# Side-chain substitutions in a minibinder against a DUF4325 protein

The target was a DUF4325 domain-containing protein from Rhodobacterales.

Target sequence: MTKIDLVRLTKNKVRMLTGQIRGVESRALYSLDELEASGSPIQICAPESLEAITTSFVQGFLGATVYERGDEAVDALYDFSLLPKTLEDDFRVGIERLKLHSAARRRESP

Starting binder sequence: MEDKKELMKLIKKLDKYFIENKDFRKLEDVFEKLQEKESKKAWKVFKKEMKKFKKYFEKNKDKDKKELEKKLKKFVKKLEKEVYEILEEEQ

Modelled complex:
């Protein structure tokens, strides 16, 4: 199991992760494409300073996971149990939004 | 501290509403920059402007989305100018 710590994004200063572009850049920073391909679960933890994550950030951070690997891929590959409940919920809201968006893309481009 | 929490709640709400809007992405960039800088003056301006937009948004969110997006564009343009000028002056 690989553990990634969001402290690399926040540097113990940032209280909220936001922005789709920042989500995409963060995905690349952690090499999530490679980690996901390895098949080992990815555990997410965060510093106490991080209080919120927007749906836009989650869309950039995990969009490729859902769009390329399927609606259930995040649950298969990621473990959010080390996060405070509020951050885990923030991820879950964004993931549900991604699943809806992914379904719409499949209708448009089967 | 408390004021920043209310701003984060507002940003999360606006994020859901404007999720793929290019002007909203610019607002998110301003907020990210403010989180990285120690600028009381820039935060004060950001907070004041966001409170004004919040009032407009809450009054108009169930009406004409195109007009709301036009207002957002003007708002963000003003926000960028005011906040980034302060941050550059303090550099």
């Amino acid at each position: 199991m690989t553990k990634i710590d969001l402290v690399r994004l926040t540097k113990n200063k940032v209280r909220m992760l936001t922005g789709q572009i920042r989500g995409v850049e963060s995905r690349a920073l952690y090499s999530l494409d490679e980690l996901e391909a390895s098949g080992s679960p990815i555990q997410i933890c965060a510093p106490e300073s991080l209080e919120a994550i927007t749906t836009s950030f989650v869309q950039g951070f995990l969009g490729a996971t859902v769009y390329e690997r399927g609606d259930e891929a995040v649950d298969a590959l990621y473990d959010f149990s080390l996060l405070p409940k509020t951050l885990e919920d923030d991820f879950r809201v964004g993931i549900e939004r991604l699943k809806l968006h992914s379904a719409a893309r499949r209708r448009e481009s089967p | 501290m408390e004021d920043k929490k209310e701003l984060m709640k507002l940003i999360k709400k606006l994020d859901k509403y404007f999720i793929e809007n290019k002007d909203f992405r610019k607002l998110e960039d301003v907020f990210e920059k403010l989180q990285e800088k120690e600028s009381k003056k820039a935060w004060k301006v950001f907070k004041k402007e966001m409170k004004k937009f919040k009032k407009y948004f809450e009054k108009n969110k169930d009406k004409d989305k195109k007009e709301l997006e036009k207002k957002l564009k003007k708002f963000v343009k003003k926000l960028e100018k005011e906040v980034y000028e302060i941050l550059e002056e303090e550099q």

All structures and outcomes described here were computed rather than measured, and real binding may differ from these predictions.

## The binder's first helix

The mutant M8I/K65E ranked higher than the starting design and became the current lead. Ile8, in the first helix, lay against target Arg15, Met16 and Glu51, as methionine had, while position 65, in the fourth helix, made no lasting contact in either form. Binder Asp15 exchanged its hydrogen bonds to target Ser56 for closer engagement of Thr55. The stiffer, branched isoleucine may have seated the helix differently, but the two mutations were not tested separately.

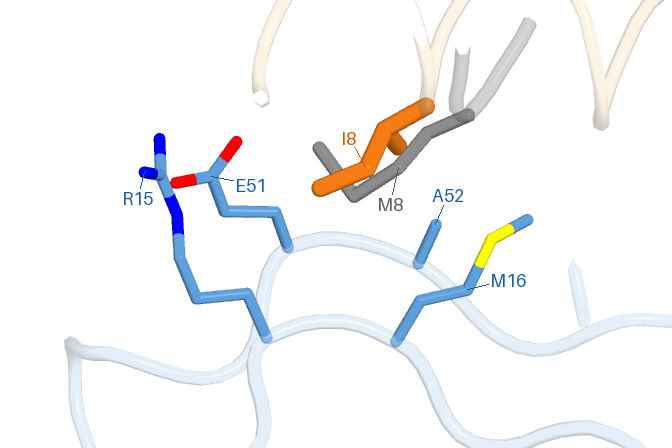
M8I beside target Arg15, Met16, Glu51 and Ala52, with the old side chain gray, the new one orange and target residues blue. Here and below, any dashes link polar atoms that lie close in one sampled model; the description keeps to bonds found in a majority of the models.

For I8L, the predicted effect was negative. Leucine still met target Met16 and Glu51 but lost Arg15, and binder Asp15 returned to its earlier bonds with target Ser56. Since leucine and isoleucine are similar in size and hydrophobicity, the position of the branch probably mattered.

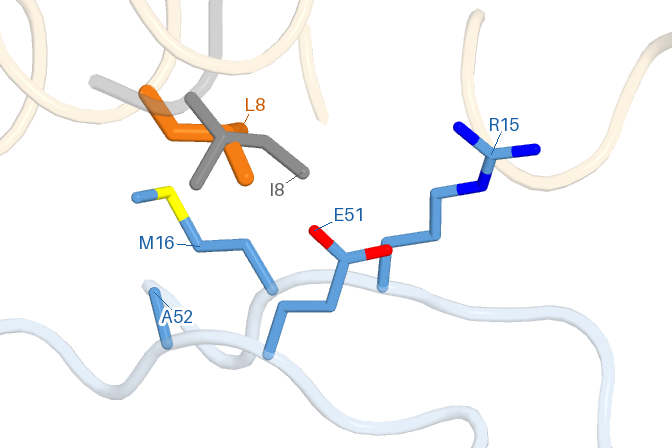
I8L with target Arg15, Met16, Glu51 and Ala52.

D15Q gave a better predicted binder and was carried forward. Glutamine kept aspartate's contact with target Thr54 and its hydrogen bonds to the side chain and backbone of Thr55. Backbone bonds from binder positions 15 and 16 to target Arg97 disappeared, but binder Glu20 gained a salt bridge to that arginine and a hydrogen bond to target Gln59, and binder Ile19 settled against target Thr55. A longer, neutral amide may have satisfied the threonine while letting the following loop fit more closely.

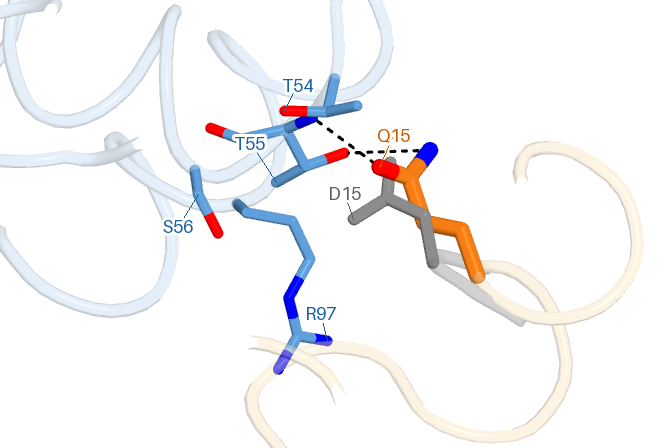
D15Q with target Thr54, Thr55, Ser56 and Arg97.

## The connecting loop and second helix

E20V/Q35M ranked far lower than the current lead, and no reliable binding arrangement was predicted. In the lead, loop residue Glu20 bonded to target Gln59, Arg97 and His101, while Gln35, in the second helix, rested on target Val14 and hydrogen-bonded to the backbone of Arg15 and Met16. Hydrophobic replacements would be poorly suited to both polar roles, although either mutation might have caused most of the loss.

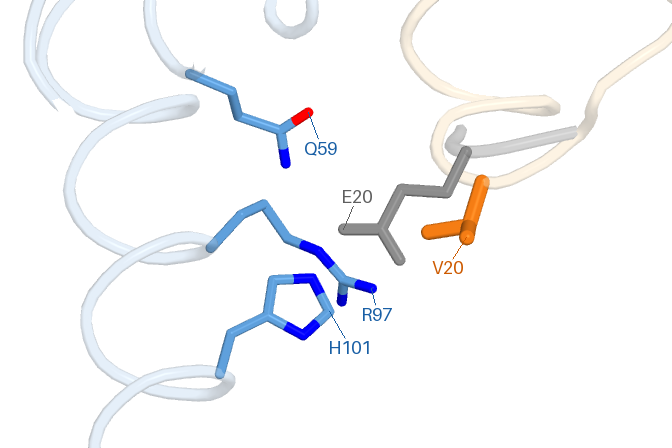
E20V overlaid on the earlier design's pose, with target Gln59, Arg97 and His101.

With I8H/Q35F, the predicted effect was strongly negative, and the binder could not be placed with confidence. Histidine put a polar ring where isoleucine had nestled against target Arg15, Met16 and Glu51. Phenylalanine removed the amide that had bonded to the target backbone. Both mutations plausibly disturbed the fit around target Met16.

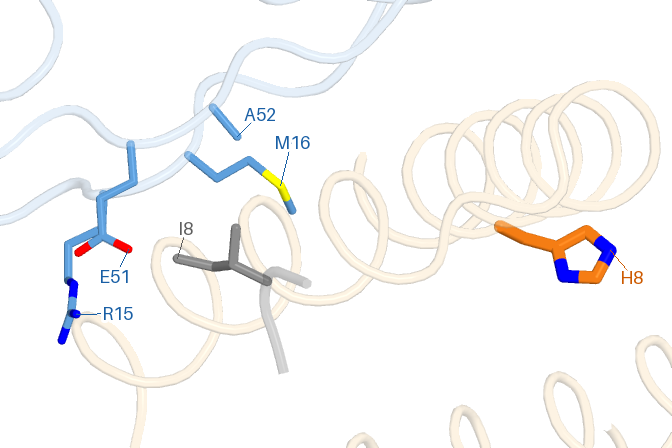
I8H overlaid on the earlier design's pose, with target Arg15, Met16, Glu51 and Ala52.

R25K/E36M was a much poorer predicted binder. In the second helix, Arg25 had hydrogen-bonded to target Gln20 and Gln59, whereas lysine reached only Gln20. Met36 gave up glutamate's salt bridge to target Arg22 and merely grazed Lys13 and Val14. Binder Gln15 and Ile19 also loosened against target Thr55. Arginine's broad guanidinium group may bridge partners that lysine cannot, but the lost negative charge at position 36 could have mattered as much.

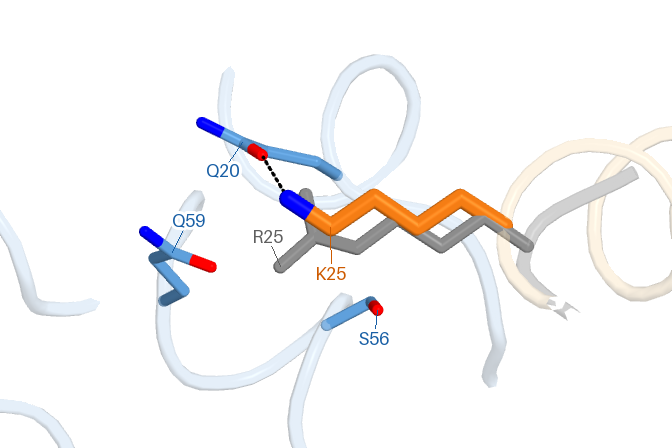
R25K with target Gln20, Ser56 and Gln59.

The mutant R25M/E28M ranked far below the current lead and yielded no dependable model of the complex. Binder Glu28 had lain against target Thr18 and Thr54, hydrogen-bonding to Thr54, Ser56 and the backbone of Gly19. Methionine approximates the length of the residues it replaced but hydrogen-bonds poorly, so the pair probably left this polar patch without partners.

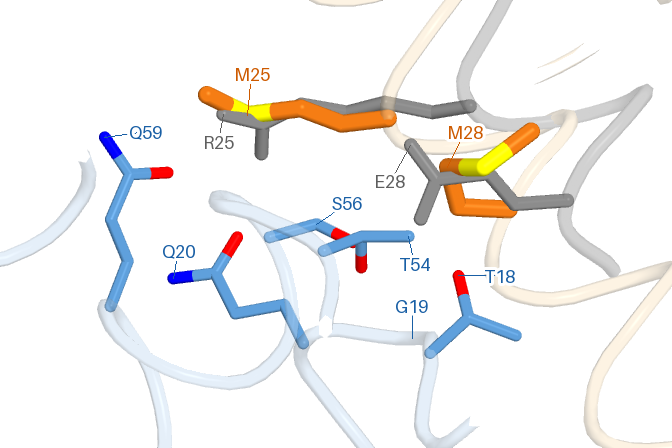
R25M/E28M with target Thr18, Gly19, Gln20, Thr54, Ser56 and Gln59.

F31L had a large negative predicted effect on its own. Phe31, in the second helix, had pressed against target Met16, whereas leucine only brushed Met16 and Thr18. Binder Ile8, Lys12 and Ile19 also lost contact with target Arg15, Ala52 and Arg97, respectively. Aromatic rings pair well with methionine, and these scattered losses suggested that the ring's bulk also helped position the rest of the interface.

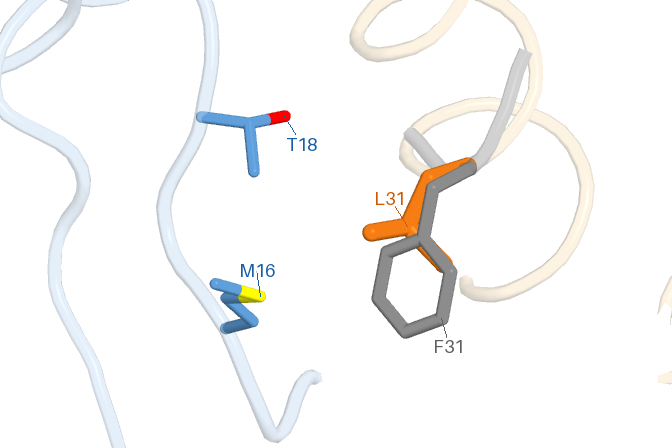
F31L with target Met16 and Thr18.

I19F/E20R ranked lower than the current lead. In the loop, Phe19 retained isoleucine's contact with target Arg97 but not with Thr55. Arg20 found no consistent partner, forfeiting the bonds that glutamate had made to target Gln59, Arg97 and His101. A positive charge was probably ill suited to a site beside a target arginine.

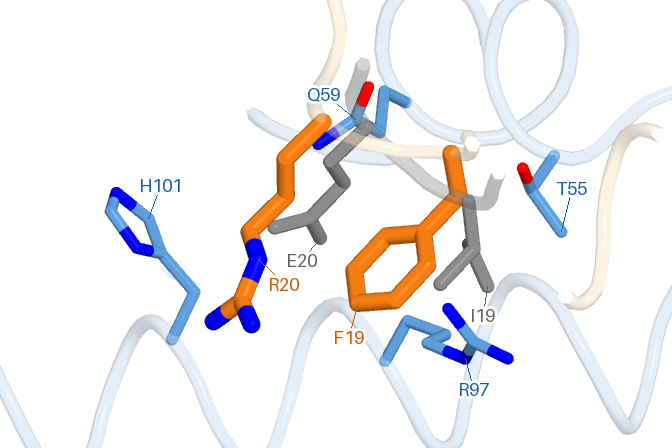
I19F/E20R with target Thr55, Gln59, Arg97 and His101.

Q35D produced a far poorer predicted binder, with no trustworthy placement on the target. Aspartate is shorter than glutamine and cannot donate a hydrogen bond, so it was unlikely to reproduce the pairing with the backbone of target Arg15 and Met16. This single mutation showed the position to be sensitive in itself. A need for the amide would also fit the earlier results with methionine and phenylalanine.

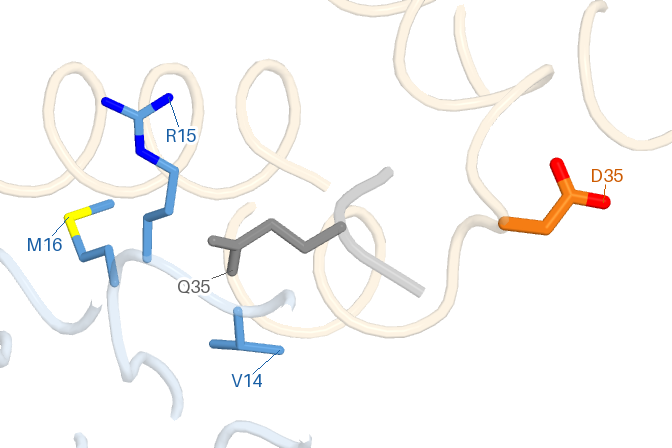
Q35D overlaid on the earlier design's pose, with target Val14, Arg15 and Met16.

## Binder residues facing the target's basic side chains

The predicted effect of I19L/E32K was strongly negative. Leu19 touched target Thr55 and Arg97 just as isoleucine had, although neighboring Glu20 lost its bond to target Gln59. Lys32, in the second helix, stayed against target Arg22, but glutamate's salt bridge was replaced by a pairing of like charges. Repulsion was the likelier explanation, though a contribution from leucine could not be excluded.

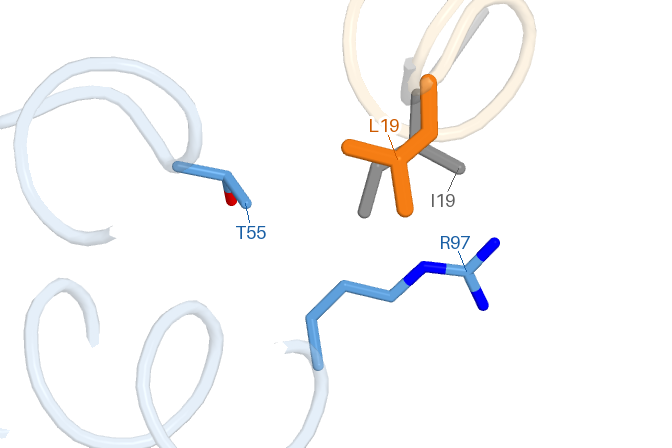
I19L with target Thr55 and Arg97.

I19F/E20Q was a poorer predicted binder than the current lead. This time Phe19 reached both target Thr55 and Arg97. Binder Gln20, however, only skimmed target Gln59 and made none of glutamate's bonds to Arg97 or His101. Because glutamine is nearly the same shape as glutamate, the result suggested a need for negative charge, although phenylalanine was never tested alone.

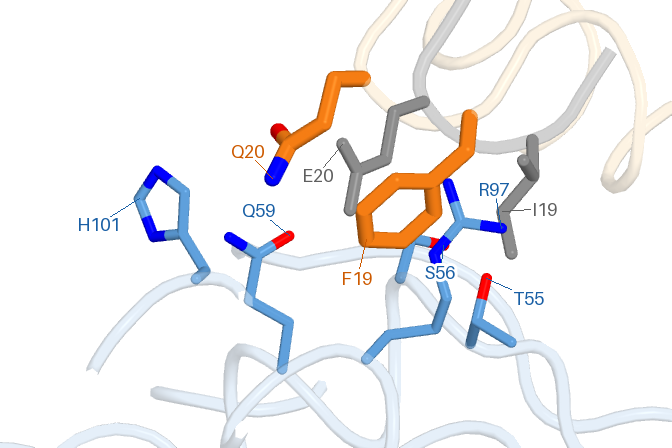
I19F/E20Q with target Thr55, Ser56, Gln59, Arg97 and His101.

E32Q/K54E ranked higher, and both mutations entered the current lead. Gln32 lost the salt bridge to target Arg22 but remained against it, and formed new hydrogen bonds to the side chain and backbone of target Thr18. Binder Arg25 additionally reached target Ser56. Binder position 54, in the third helix, had no persistent contact before or after. The Thr18 bonds may have outweighed the lost salt bridge, but an indirect effect of the more negative binder surface was also possible.

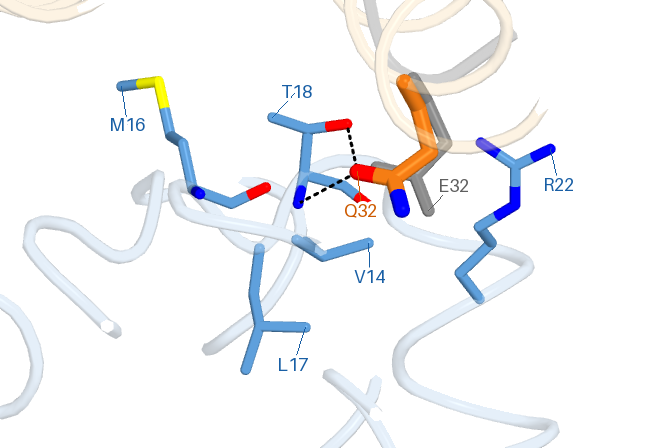
E32Q with target Val14, Met16, Leu17, Thr18 and Arg22.

With E20D, the design ranked lower. Aspartate preserved the salt bridge to target Arg97 and the hydrogen bonds to Gln59 and His101, but no longer lay snugly against the histidine. The distant salt bridge from binder Glu38 to target Lys13 also disappeared. Charge alone therefore seemed insufficient, and glutamate's extra methylene may have allowed a closer fit.

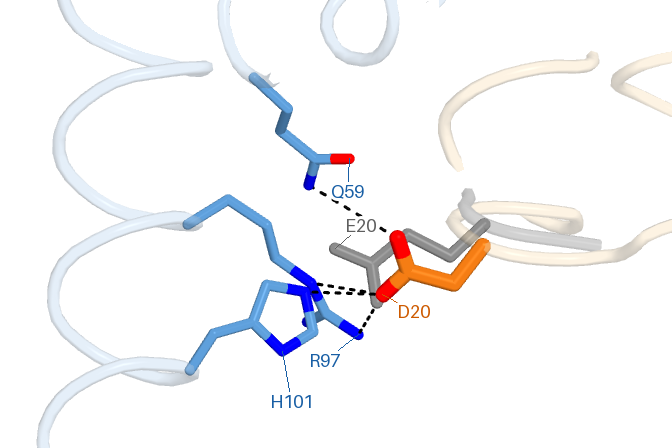
E20D with target Gln59, Arg97 and His101.

## The margins of the binding face

N21S/R25D had a negative predicted effect. Loop position 21 held no lasting contact as either asparagine or serine. Asp25 kept a hydrogen bond to target Ser56 but lost arginine's bonds to target Gln20 and Gln59, and binder Glu20 also let go of Gln59. As with lysine, the replacement apparently could not span the same partners. The contacts did not explain why this pair cost less than the one containing the more conservative R25K.

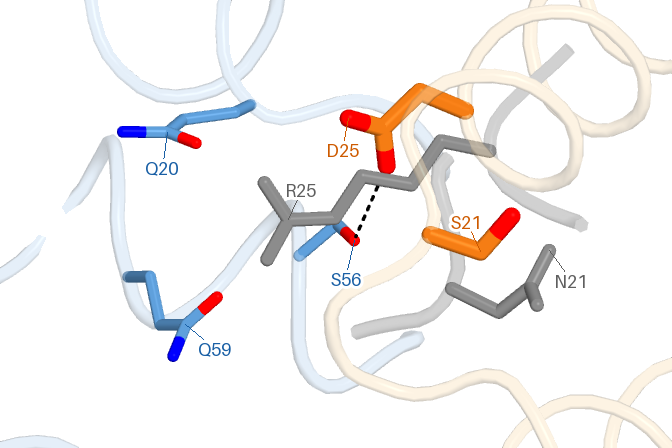
N21S/R25D with target Gln20, Ser56 and Gln59.

The mutant E36K/E38R ranked below the current lead. At the end of the second helix, Glu36 had formed a salt bridge with target Arg22 and bonded through its backbone to target Lys13, whereas Lys36 had no regular partner. In the following loop, Arg38 placed a positive charge near target Lys13, where glutamate had made a salt bridge. This basic edge of the target appeared to prefer acidic neighbors.

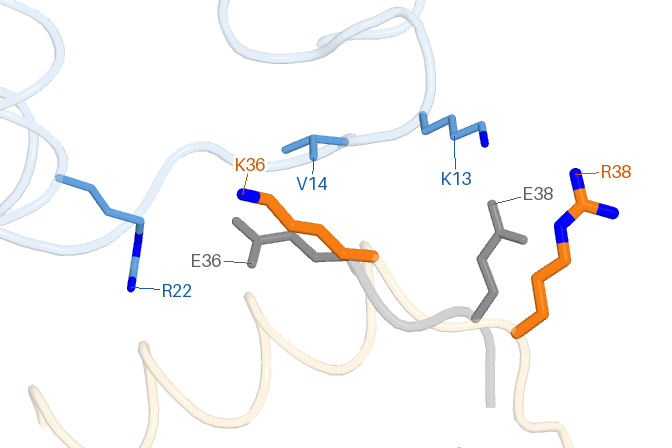
E36K/E38R with target Lys13, Val14 and Arg22.

E2M left the ranking essentially unchanged and was not retained. Neither side chain, at the start of the first helix, engaged the target consistently. Small gains elsewhere, such as binder Phe31 touching target Thr18, came with losses such as the bond from binder Arg25 to target Ser56.

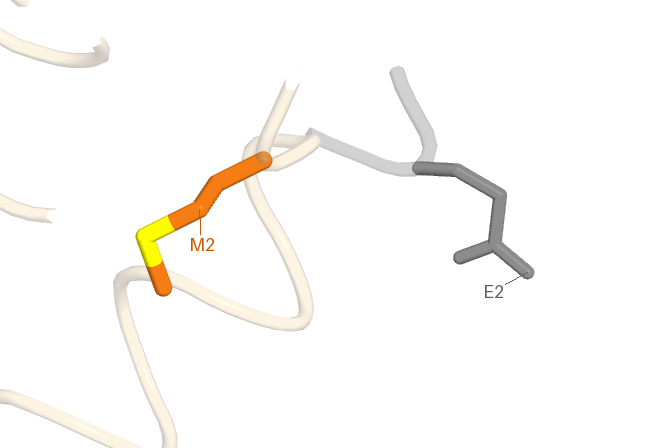
E2M with the old binder overlaid on the new pose and no target residue near enough to draw.

## The resulting interface

The best design overall carried M8I/D15Q/E32Q/K54E/K65E. It ranked far higher than the starting design, and its interface was predicted with confidence.

Final binder sequence: MEDKKELIKLIKKLQKYFIENKDFRKLEDVFQKLQEKESKKAWKVFKKEMKKFEKYFEKNKDKDEKELEKKLKKFVKKLEKEVYEILEEEQ

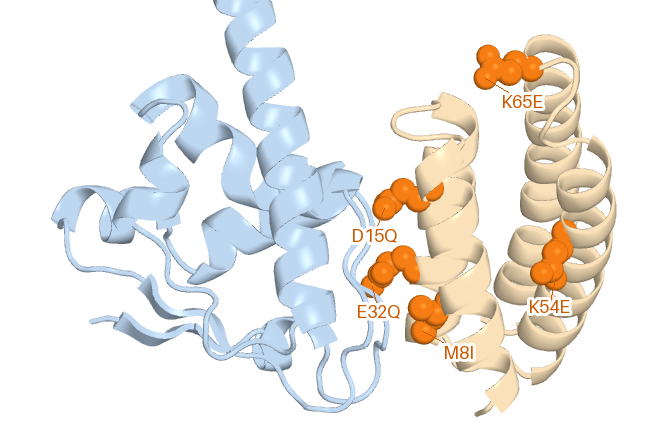
The whole final complex, with the target pale blue, the binder pale orange and side chains that differ from the start as orange spheres.

The predictions favored a hydrophobic cluster around target Met16, formed by binder Ile8, Ile11 and Phe31. Shape and size counted here, since leucine was a poorer substitute at both 8 and 31. Beside this cluster, they favored glutamine at 35 to pair with the backbone of target Arg15 and Met16.

The polar surface called for long hydrogen-bonding side chains. These were binder Gln15 at target Thr55, Gln32 at target Thr18, Glu28 among target Gly19, Thr54 and Ser56, and Arg25 across target Gln20, Ser56 and Gln59. Support for positions 25, 28 and 32 came only from double mutants. In the loop, the preferred combination was Ile19 against target Thr55 and Arg97, followed by a full-length glutamate at 20 for target Gln59, Arg97 and His101. Acidic residues at binder positions 36 and 38 complemented target Arg22 and Lys13.

The predictions argued against placing positive charges opposite the target's basic residues, replacing hydrogen-bonding groups with hydrophobic ones, and shortening the side chains at binder positions 20, 31 and 35.